Student: The target is the hydrogenase maturation factor HypA from Thermosulfurimonas: MHEASLALALAEELLGLLEREGGRKVLSFTVEVGELSGVDLEALRTACEALIRTHPALSRTRMELRTVPACWRCRNCGRTFKGDWWTLCPDCGAEERDLLSGEELLLREVELEV

The starting minibinder is: QNQQLVIAYKAELVEETPVSIGGNRLLILYTVRFTEVEVTPEEFAARIERFLERARRRRKRKKQ

Predicted structure:
């Protein structure tokens, strides 16, 4: 359901873009998926492929999925660093931090045939 | 308690810049962020049906 509902939202957005630009079909699109988003990349690929196959303007599009690493900023010293929820600041060991990236679910570049 | 809501996604346009790349092709430098929302199963089913209906209508237009 989680990946299927995301796939539906992606397909809806692609069709909306296509309609606004007066295009004939979507040739390719790119999705960025954060490592901490909770989205299974293989499941998302499967759901997207199943759904886009049902629409003639989407059925032959090339889909690219990219991962986005989890990055943090230490609140104590300002160091940026990569890591999961358990990673402490490598410079000062503080656990207070801000997440800079890793929860993204983004539709990026889209190529249309017009 | 067994009220069931479905996780769906809503889209927010952050940035859009169309760029013509020759021929009949258009590249959209696009950023759309998806965030979770809770909806009823009926609302989610309606979204699916609207998508499938759009596909049926488009297929008639692309019959050539």
């Amino acid at each position: 359901m989680h990946e299927a509902s995301l796939a539906l939202a992606l397909a809806e957005e692609l069709l909306g873009l296509l309609e606004r630009e007066g295009g004939r079909k979507v040739l390719s699109f790119t999705v960025e998926v954060g490592e901490l988003s909770g989205v299974d990349l293989e499941a998302l690929r499967t759901a997207c492929e199943a759904l886009i196959r049902t629409h003639p303007a989407l059925s032959r599009t090339r889909m690219e999925l990219r991962t986005v690493p989890a990055c943090w900023r230490c609140r104590n010293c300002g160091r940026t660093f990569k890591g999961d929820w358990w990673t402490l600041c490598p410079d000062c060991g503080a656990e207070e931090r801000d997440l800079l990236s890793g929860e993204e679910l983004l539709l990026r570049e889209v190529e249309l045939e017009v | 308690q067994n009220q069931q809501l479905v996780i769906a996604y809503k889209a927010e346009l952050v940035e859009e810049t169309p760029v013509s790349i020759g021929g009949n092709r258009l590249l959209i430098l696009y950023t759309v962020r998806f965030t979770e929302v809770e909806v009823t199963p009926e609302e989610f089913a309606a979204r699916i049906e609207r998508f499938l209906e759009r596909a049926r209508r488009r297929r008639k237009r692309k019959k050539q």

Tutor: Every structure here, and every verdict on whether binding rises, falls or holds, is computed rather than measured.

Student: The first round puts Tyr9Trp and Ala55Leu into the binder. What happens?

Tutor: The pair is expected to hurt. On the binder's first strand, Tyr9 lies against target His2, Ser5, Leu6 and Leu105; the larger tryptophan reaches Val39 but leaves His2. Helix position 55 touches target His55 either way. Added bulk may fit poorly, and we keep the starting sequence as the working design.

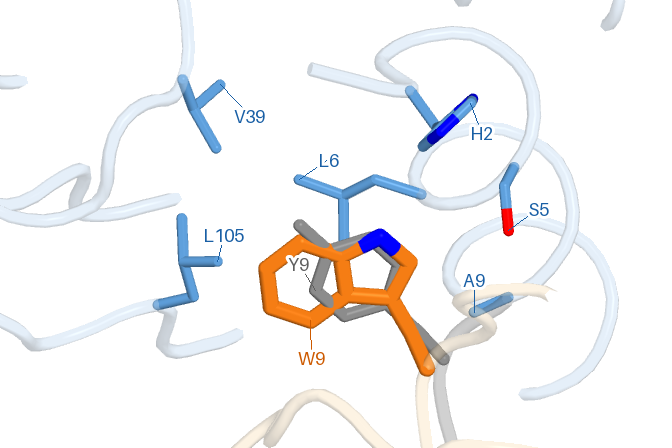
Tyr9Trp near target His2, Ser5, Leu6, Val39 and Leu105, with the old side chain gray, the new one orange and target residues blue. In every panel, a dashed line is a polar contact in that particular model; the discussion ignores those that don't recur across predictions.

Student: What about Asn24Met with Leu52Phe?

Tutor: The score is essentially level, so neither is adopted. Loop position 24 bonds to target Val114 through its backbone, which methionine can also do. In the helix, phenylalanine simply inherits leucine's contact with target Thr54.

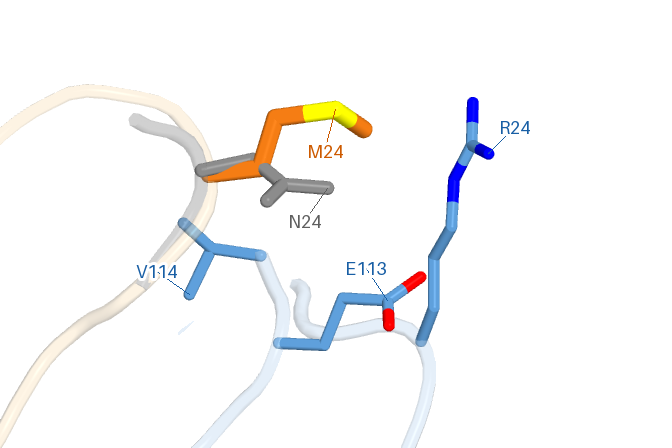
Asn24Met beside target Arg24, Glu113 and Val114.

Student: And Tyr9Trp together with Val6Ala?

Tutor: That is far inferior by the score. Tryptophan now hydrogen-bonds to target Ser5 and the His2 backbone, while binder position 6 has no lasting target contact in either form. These contacts don't explain the drop. Both designs containing Trp9 fall behind, though it never appears alone.

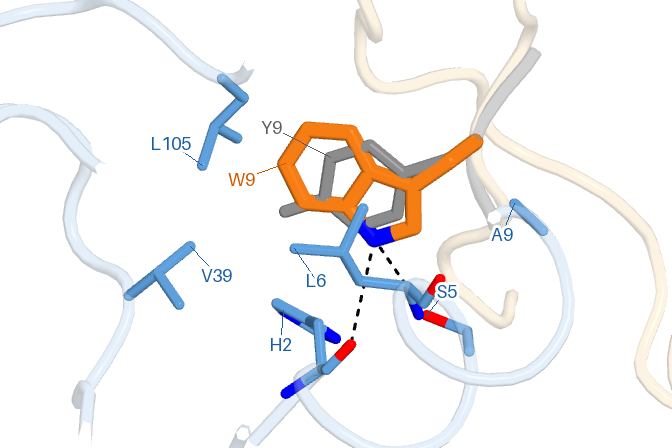
Tyr9Trp among target His2, Ser5, Leu6, Ala9, Val39 and Leu105.

Student: How do Glu16Met and Ile28Leu fare?

Tutor: They are expected to hurt. Glu16, on the first strand, forms a salt bridge with target Arg20 that uncharged methionine cannot make. On the second strand, Leu28 keeps target Leu17 and Leu112 but loses Glu21. The missing charge pair is a plausible cause.

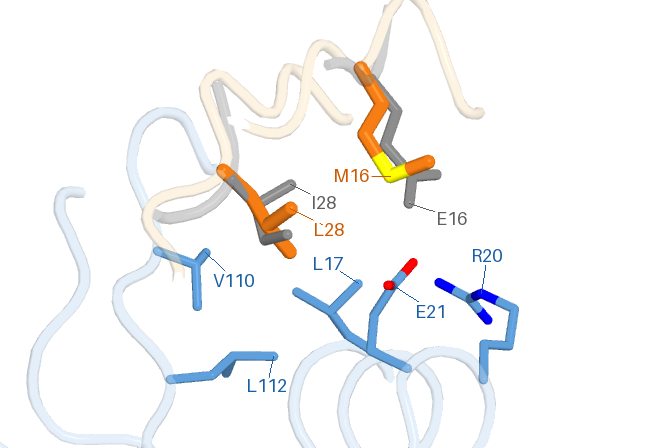
Ile28Leu and Glu16Met near target Leu17, Arg20, Glu21, Val110 and Leu112.

Student: Next come Phe34Val and Arg54Phe.

Tutor: These are expected to hurt badly. The second strand's Phe34 sits among target Leu6, Ala9, Leu10, Glu13, Leu105, Leu106 and Leu107, a mostly hydrophobic pocket. Valine reaches only Leu6 and Leu105. In the helix, Phe54 retains target Leu15 but gives up arginine's salt bridge to Glu19. Either loss could matter.

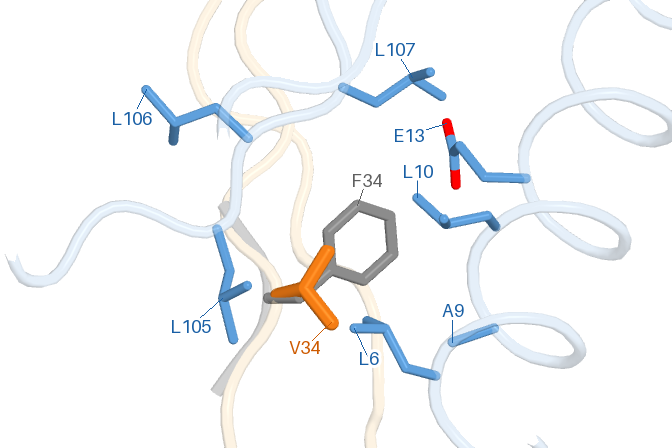
Phe34Val amid target Leu6, Ala9, Leu10, Glu13 and Leu105 to Leu107.

Student: What of Tyr9Phe with Phe34Arg?

Tutor: The result is far inferior by the score, and the binder can't be placed reliably, so there are no new contacts to read. Position 9 loses only a hydroxyl, whereas position 34 brings a charge to a leucine-lined pocket. I suspect the latter, but cannot separate them.

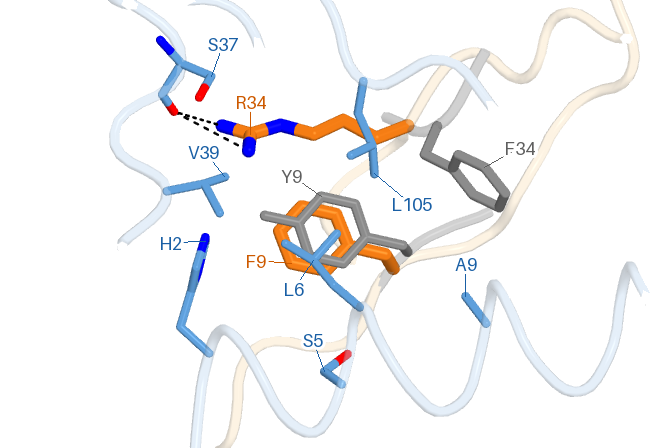
Phe34Arg and Tyr9Phe with target His2, Ser5, Leu6, Ala9, Ser37, Val39 and Leu105.

Student: Suppose we make Ile28Val and Arg58Glu.

Tutor: This is expected to help, and both enter the working design. Valine, well suited to strands, keeps target Leu17, Leu112 and the backbone bond to Val110. It loses Glu21, as leucine did, so that contact seems dispensable. Helix residue Glu58 stays against target His55 and Pro56 without arginine's bond to the Arg24 backbone. Binder Glu16 and Pro18 gain contact with target Leu17 and Glu21, respectively. Perhaps the strands settle better, but neither substitution can claim sole credit.

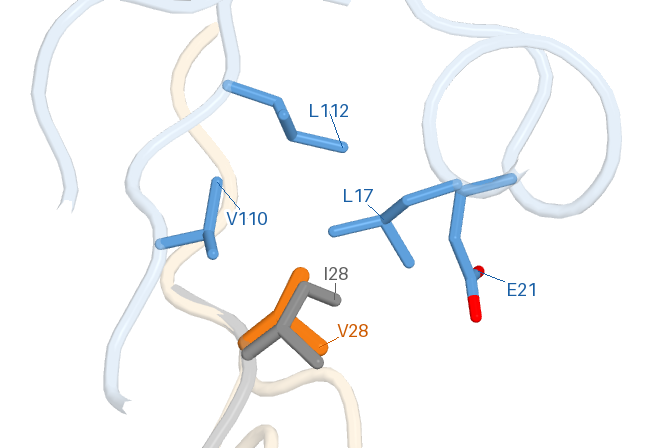
Ile28Val beside target Leu17, Glu21, Val110 and Leu112.

Student: From there, what do Phe51Leu and Ala55Pro do?

Tutor: They give a design inferior by the score. Phe51 extends from the helix to target Leu8, Ala11, Leu15, Leu51 and Leu58; leucine misses Leu15 and Leu58. Pro55 trades target Thr54 for Pro56, and binder Glu58 loses its contacts. Proline lacks the backbone hydrogen a helix needs, so distortion may compound the thinner packing.

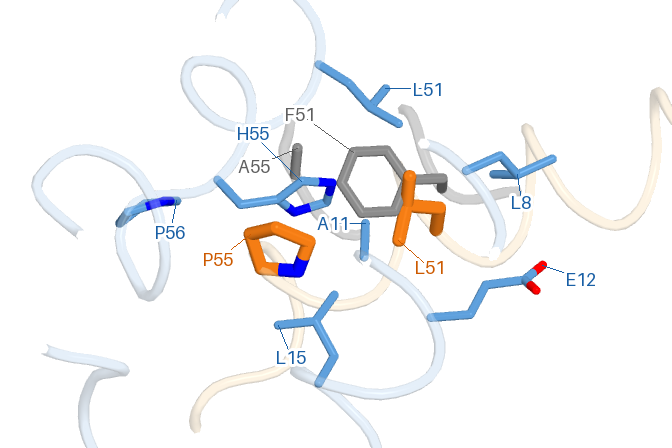
Phe51Leu and Ala55Pro facing target Leu8, Ala11, Leu15, Leu51, His55 and Pro56.

Student: And Ile48Val plus Arg59Leu, also in the helix?

Tutor: No real change is expected, and we keep neither. Position 48 only grazes target Leu8 in both forms. Leu59 still meets target Pro56 but drops arginine's hydrogen bond to the Thr54 backbone, which apparently contributes little.

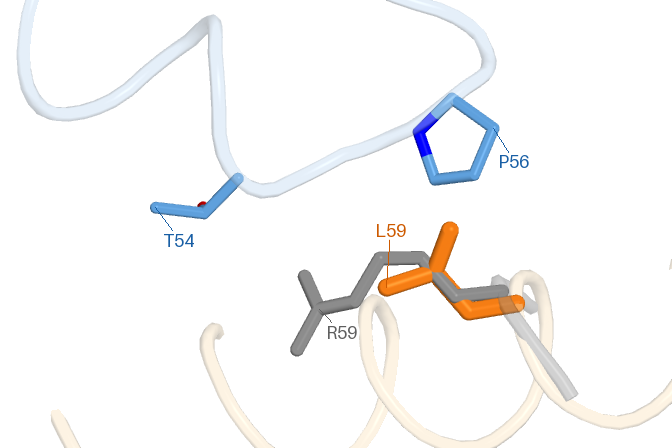
Arg59Leu next to target Thr54 and Pro56.

Student: How does Ala11Met with Arg54Gln turn out?

Tutor: It is expected to hurt a great deal. Gln54 loses the salt bridge to target Glu19 and only brushes Leu15. On the first strand, Met11 contacts target Ala9 instead of Glu13, and binder Phe34 loses Glu13 too. Methionine may crowd its neighbours, although both replacements of Arg54 accompany large drops.

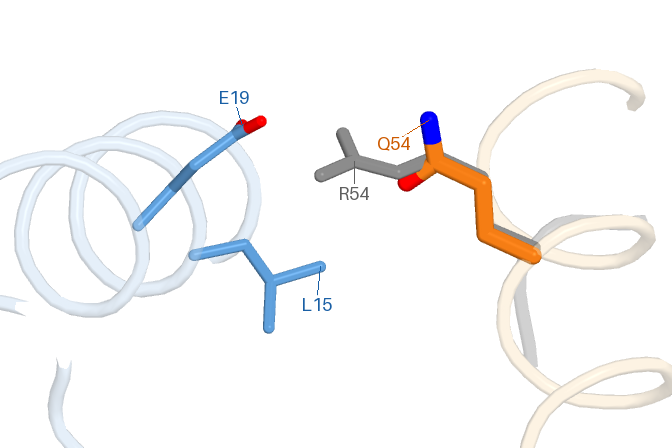
Arg54Gln opposite target Leu15 and Glu19.

Student: What follows from Tyr30Val and Phe44Tyr?

Tutor: The pair is superior by the score and joins the working design. On the second strand, Tyr30 hydrogen-bonds to target Glu13 and Arg20 and touches Leu17, Leu107 and Val110. Valine keeps only Leu107, adding contact and a backbone hydrogen bond with Arg108. Binder Val32 and Phe34 gain target Leu107 and Leu106, respectively, while helix position 44 keeps target Ser5 and Leu8. Snugger strand pairing may outweigh the lost polar bonds, though Tyr44 could also contribute.

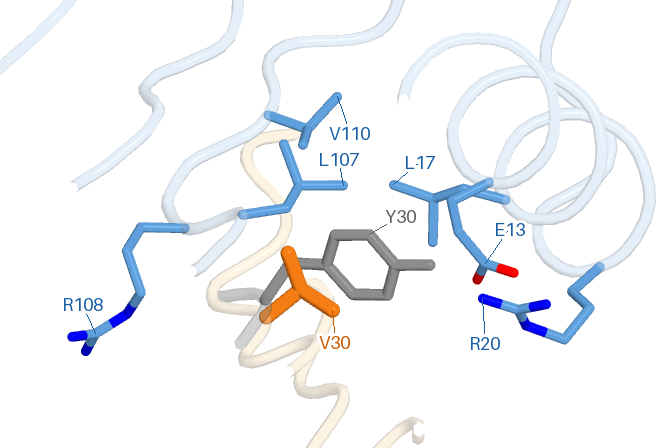
Tyr30Val near target Glu13, Leu17, Arg20, Leu107, Arg108 and Val110.

Student: Now Ala11Pro and Lys60Gly?

Tutor: They roughly tie by the score, so the working design stands. Proline preserves alanine's contact with target Glu13, suggesting that a compact residue fits here. Position 60, late in the helix, makes no persistent contact before or after.

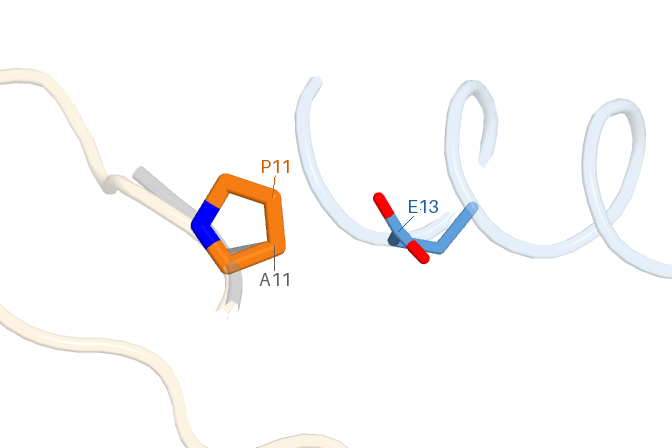
Ala11Pro beside target Glu13.

Student: What about Ile7Ser with Leu29Tyr?

Tutor: These are expected neither to help nor to hurt, and aren't retained. The first strand's backbone bond from Ile7 to target Ser5 fades to a glancing touch, while Tyr29 on the second strand gains firmer contact with target Glu109. The effects may be small or may cancel.

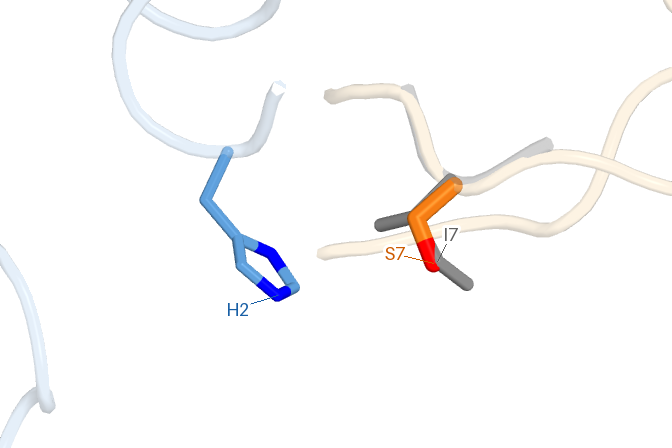
Ile7Ser near target His2.

Student: And Ile7Val with Lys60Gly?

Tutor: The score hardly moves, and neither stays. Val7 also loses the bond to target Ser5, and Gly60 again has no steady partner. With no new contact to compensate, that bond looks inessential.

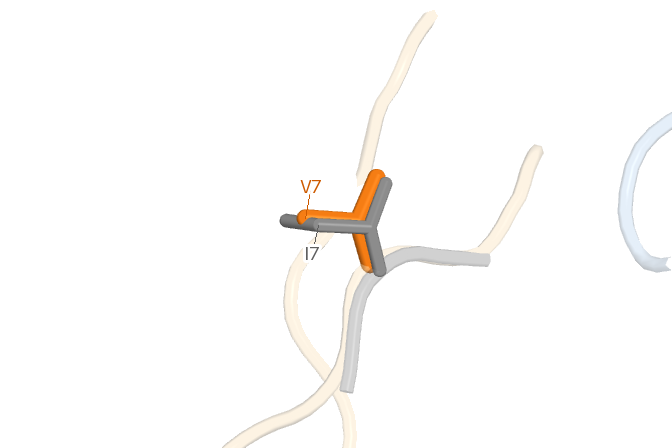
Ile7Val, with no target residue close enough to draw.

Student: Where do Phe34Gln and Glu58Lys lead?

Tutor: To a design far inferior by the score. Gln34 keeps the backbone bond to target Leu105 and touches Leu6 and Leu10, but loses Ala9, Glu13, Leu106 and Leu107. Lys58 preserves the contacts with target His55 and Pro56. Its charge reversal may matter, but every replacement of Phe34 comes with a steep fall, which points to the pocket needing a large nonpolar group.

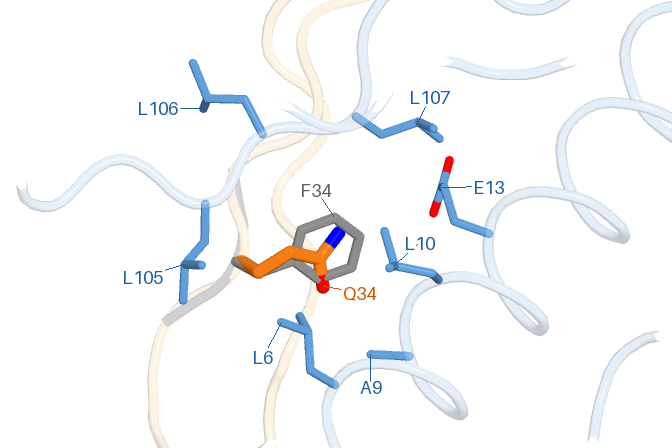
Phe34Gln among target Leu6, Ala9, Leu10, Glu13 and Leu105 to Leu107.

Student: How about Asn24His and Val32Arg?

Tutor: They are expected to hurt severely. Arg32, on the second strand, keeps valine's contacts and adds a salt bridge to target Glu13, but brings its positive charge near target Arg20. His24 keeps the backbone bond to target Val114 while losing the packing there. Repulsion and crowding could outweigh the new bridge.

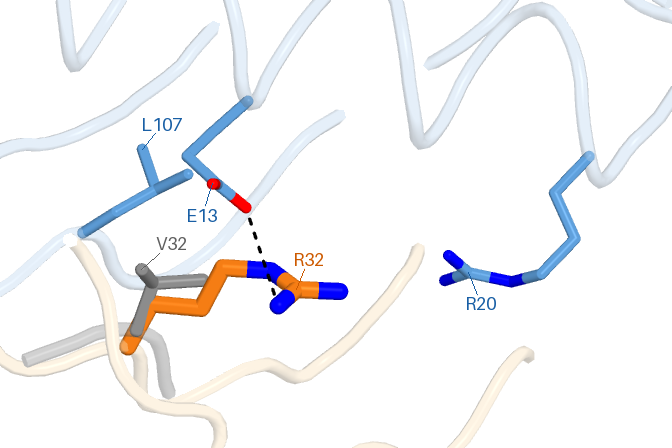
Val32Arg with target Glu13, Arg20 and Leu107.

Student: Then Leu13Asp with Leu26Trp?

Tutor: That combination is far inferior by the score. Leu26, early in the second strand, nestles against target Glu21, Leu112 and Val114. Tryptophan keeps the backbone bond to Leu112 but packs only against Val114, perhaps because it is too bulky. Position 13 loses just a faint touch with target Arg20, though aspartate favors strands poorly and might unsettle the fold.

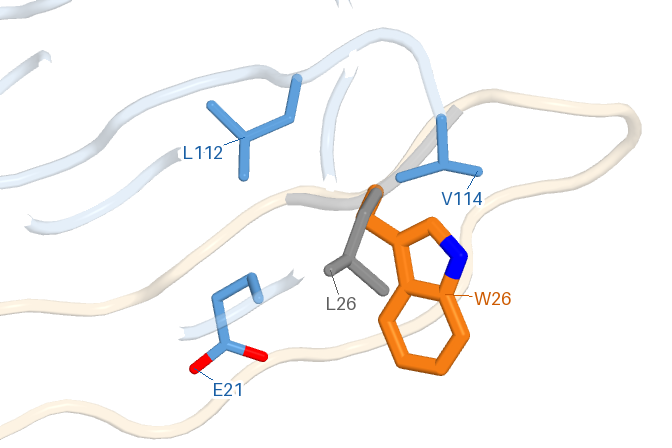
Leu26Trp beside target Glu21, Leu112 and Val114.

Student: What do Glu16Asn and Arg25Val give?

Tutor: They are expected to hurt. Asn16 loses the salt bridge to target Arg20 and most contact with Leu17. Val25, on the second strand, keeps target Leu27 but loses the bridge to Glu111. The blame can't be divided, but both replacements of Glu16 accompany a decline.

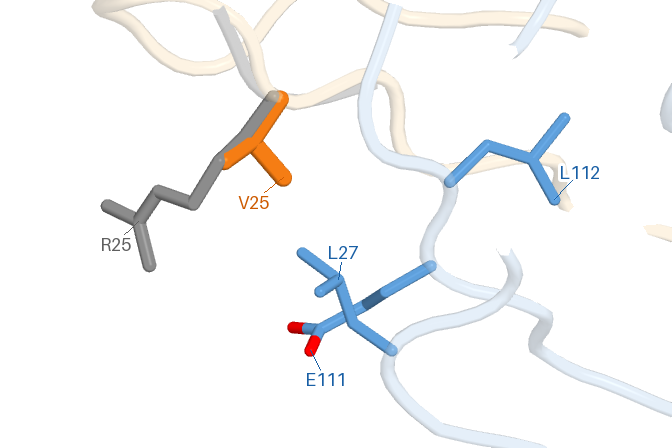
Arg25Val near target Leu27, Glu111 and Leu112.

Student: And Phe51Tyr with Leu52Arg?

Tutor: They are about even by the score and aren't carried forward. Tyrosine keeps all the ring's contacts and adds a hydrogen bond to the backbone of target Leu51. Arg52 loses leucine's contact with target Thr54. Unlike leucine at 51, tyrosine seems large enough to cover the hydrophobic patch.

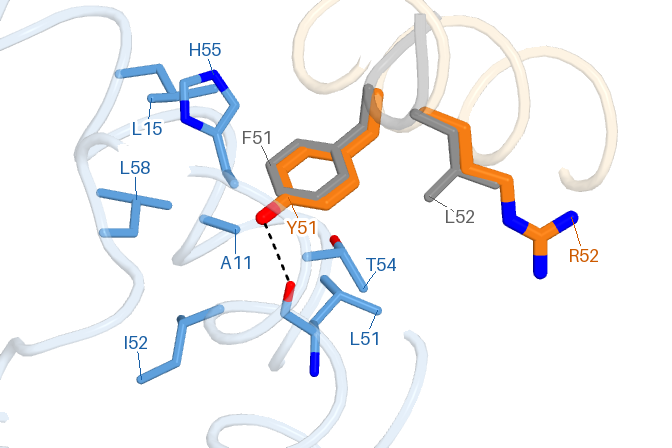
Phe51Tyr and Leu52Arg facing target Ala11, Leu15, Leu51, Thr54, His55 and Leu58.

Student: Which design comes out best overall?

Tutor: The one carrying Ile28Val, Tyr30Val, Phe44Tyr and Arg58Glu. It is far superior to the start by the score, with a confidently predicted interface.

Its sequence is: QNQQLVIAYKAELVEETPVSIGGNRLLVLVTVRFTEVEVTPEEYAARIERFLERARRERKRKKQ

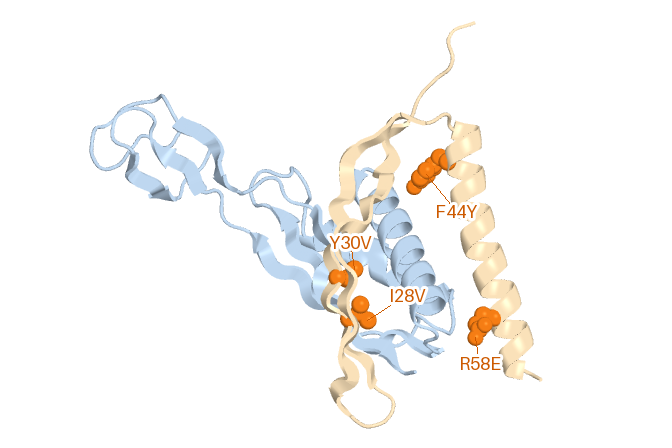
The final complex, with the target pale blue, the binder pale orange and side chains that differ from the start as orange spheres.

Student: So what does this target want from a binder?

Tutor: The predictions favor a strand paired, backbone to backbone, with the target's stretch from Leu105 to Val114, plus a helix covering target Leu8 and Leu15. Along that binder strand, they favor leucine at 26, compact valines at 28, 30 and 32, and phenylalanine filling the pocket at 34. The helix seems to need an aromatic ring at 51. The best design also has tyrosines at 9 and 44 and glutamate at 58, while position 11 appears to prefer something small.

The favored charge pairs are binder Glu16 with target Arg20, binder Arg25 with target Glu111, and binder Arg54 with target Glu19. Binder positions 7, 48, 52, 59 and 60 look more forgiving.

Since substitutions come in pairs, each warning is an inference. Still, the predictions argue against replacing Phe34 with something small or polar, breaking those salt bridges, or placing tryptophan at 9 or 26, arginine at 32 or proline at 55.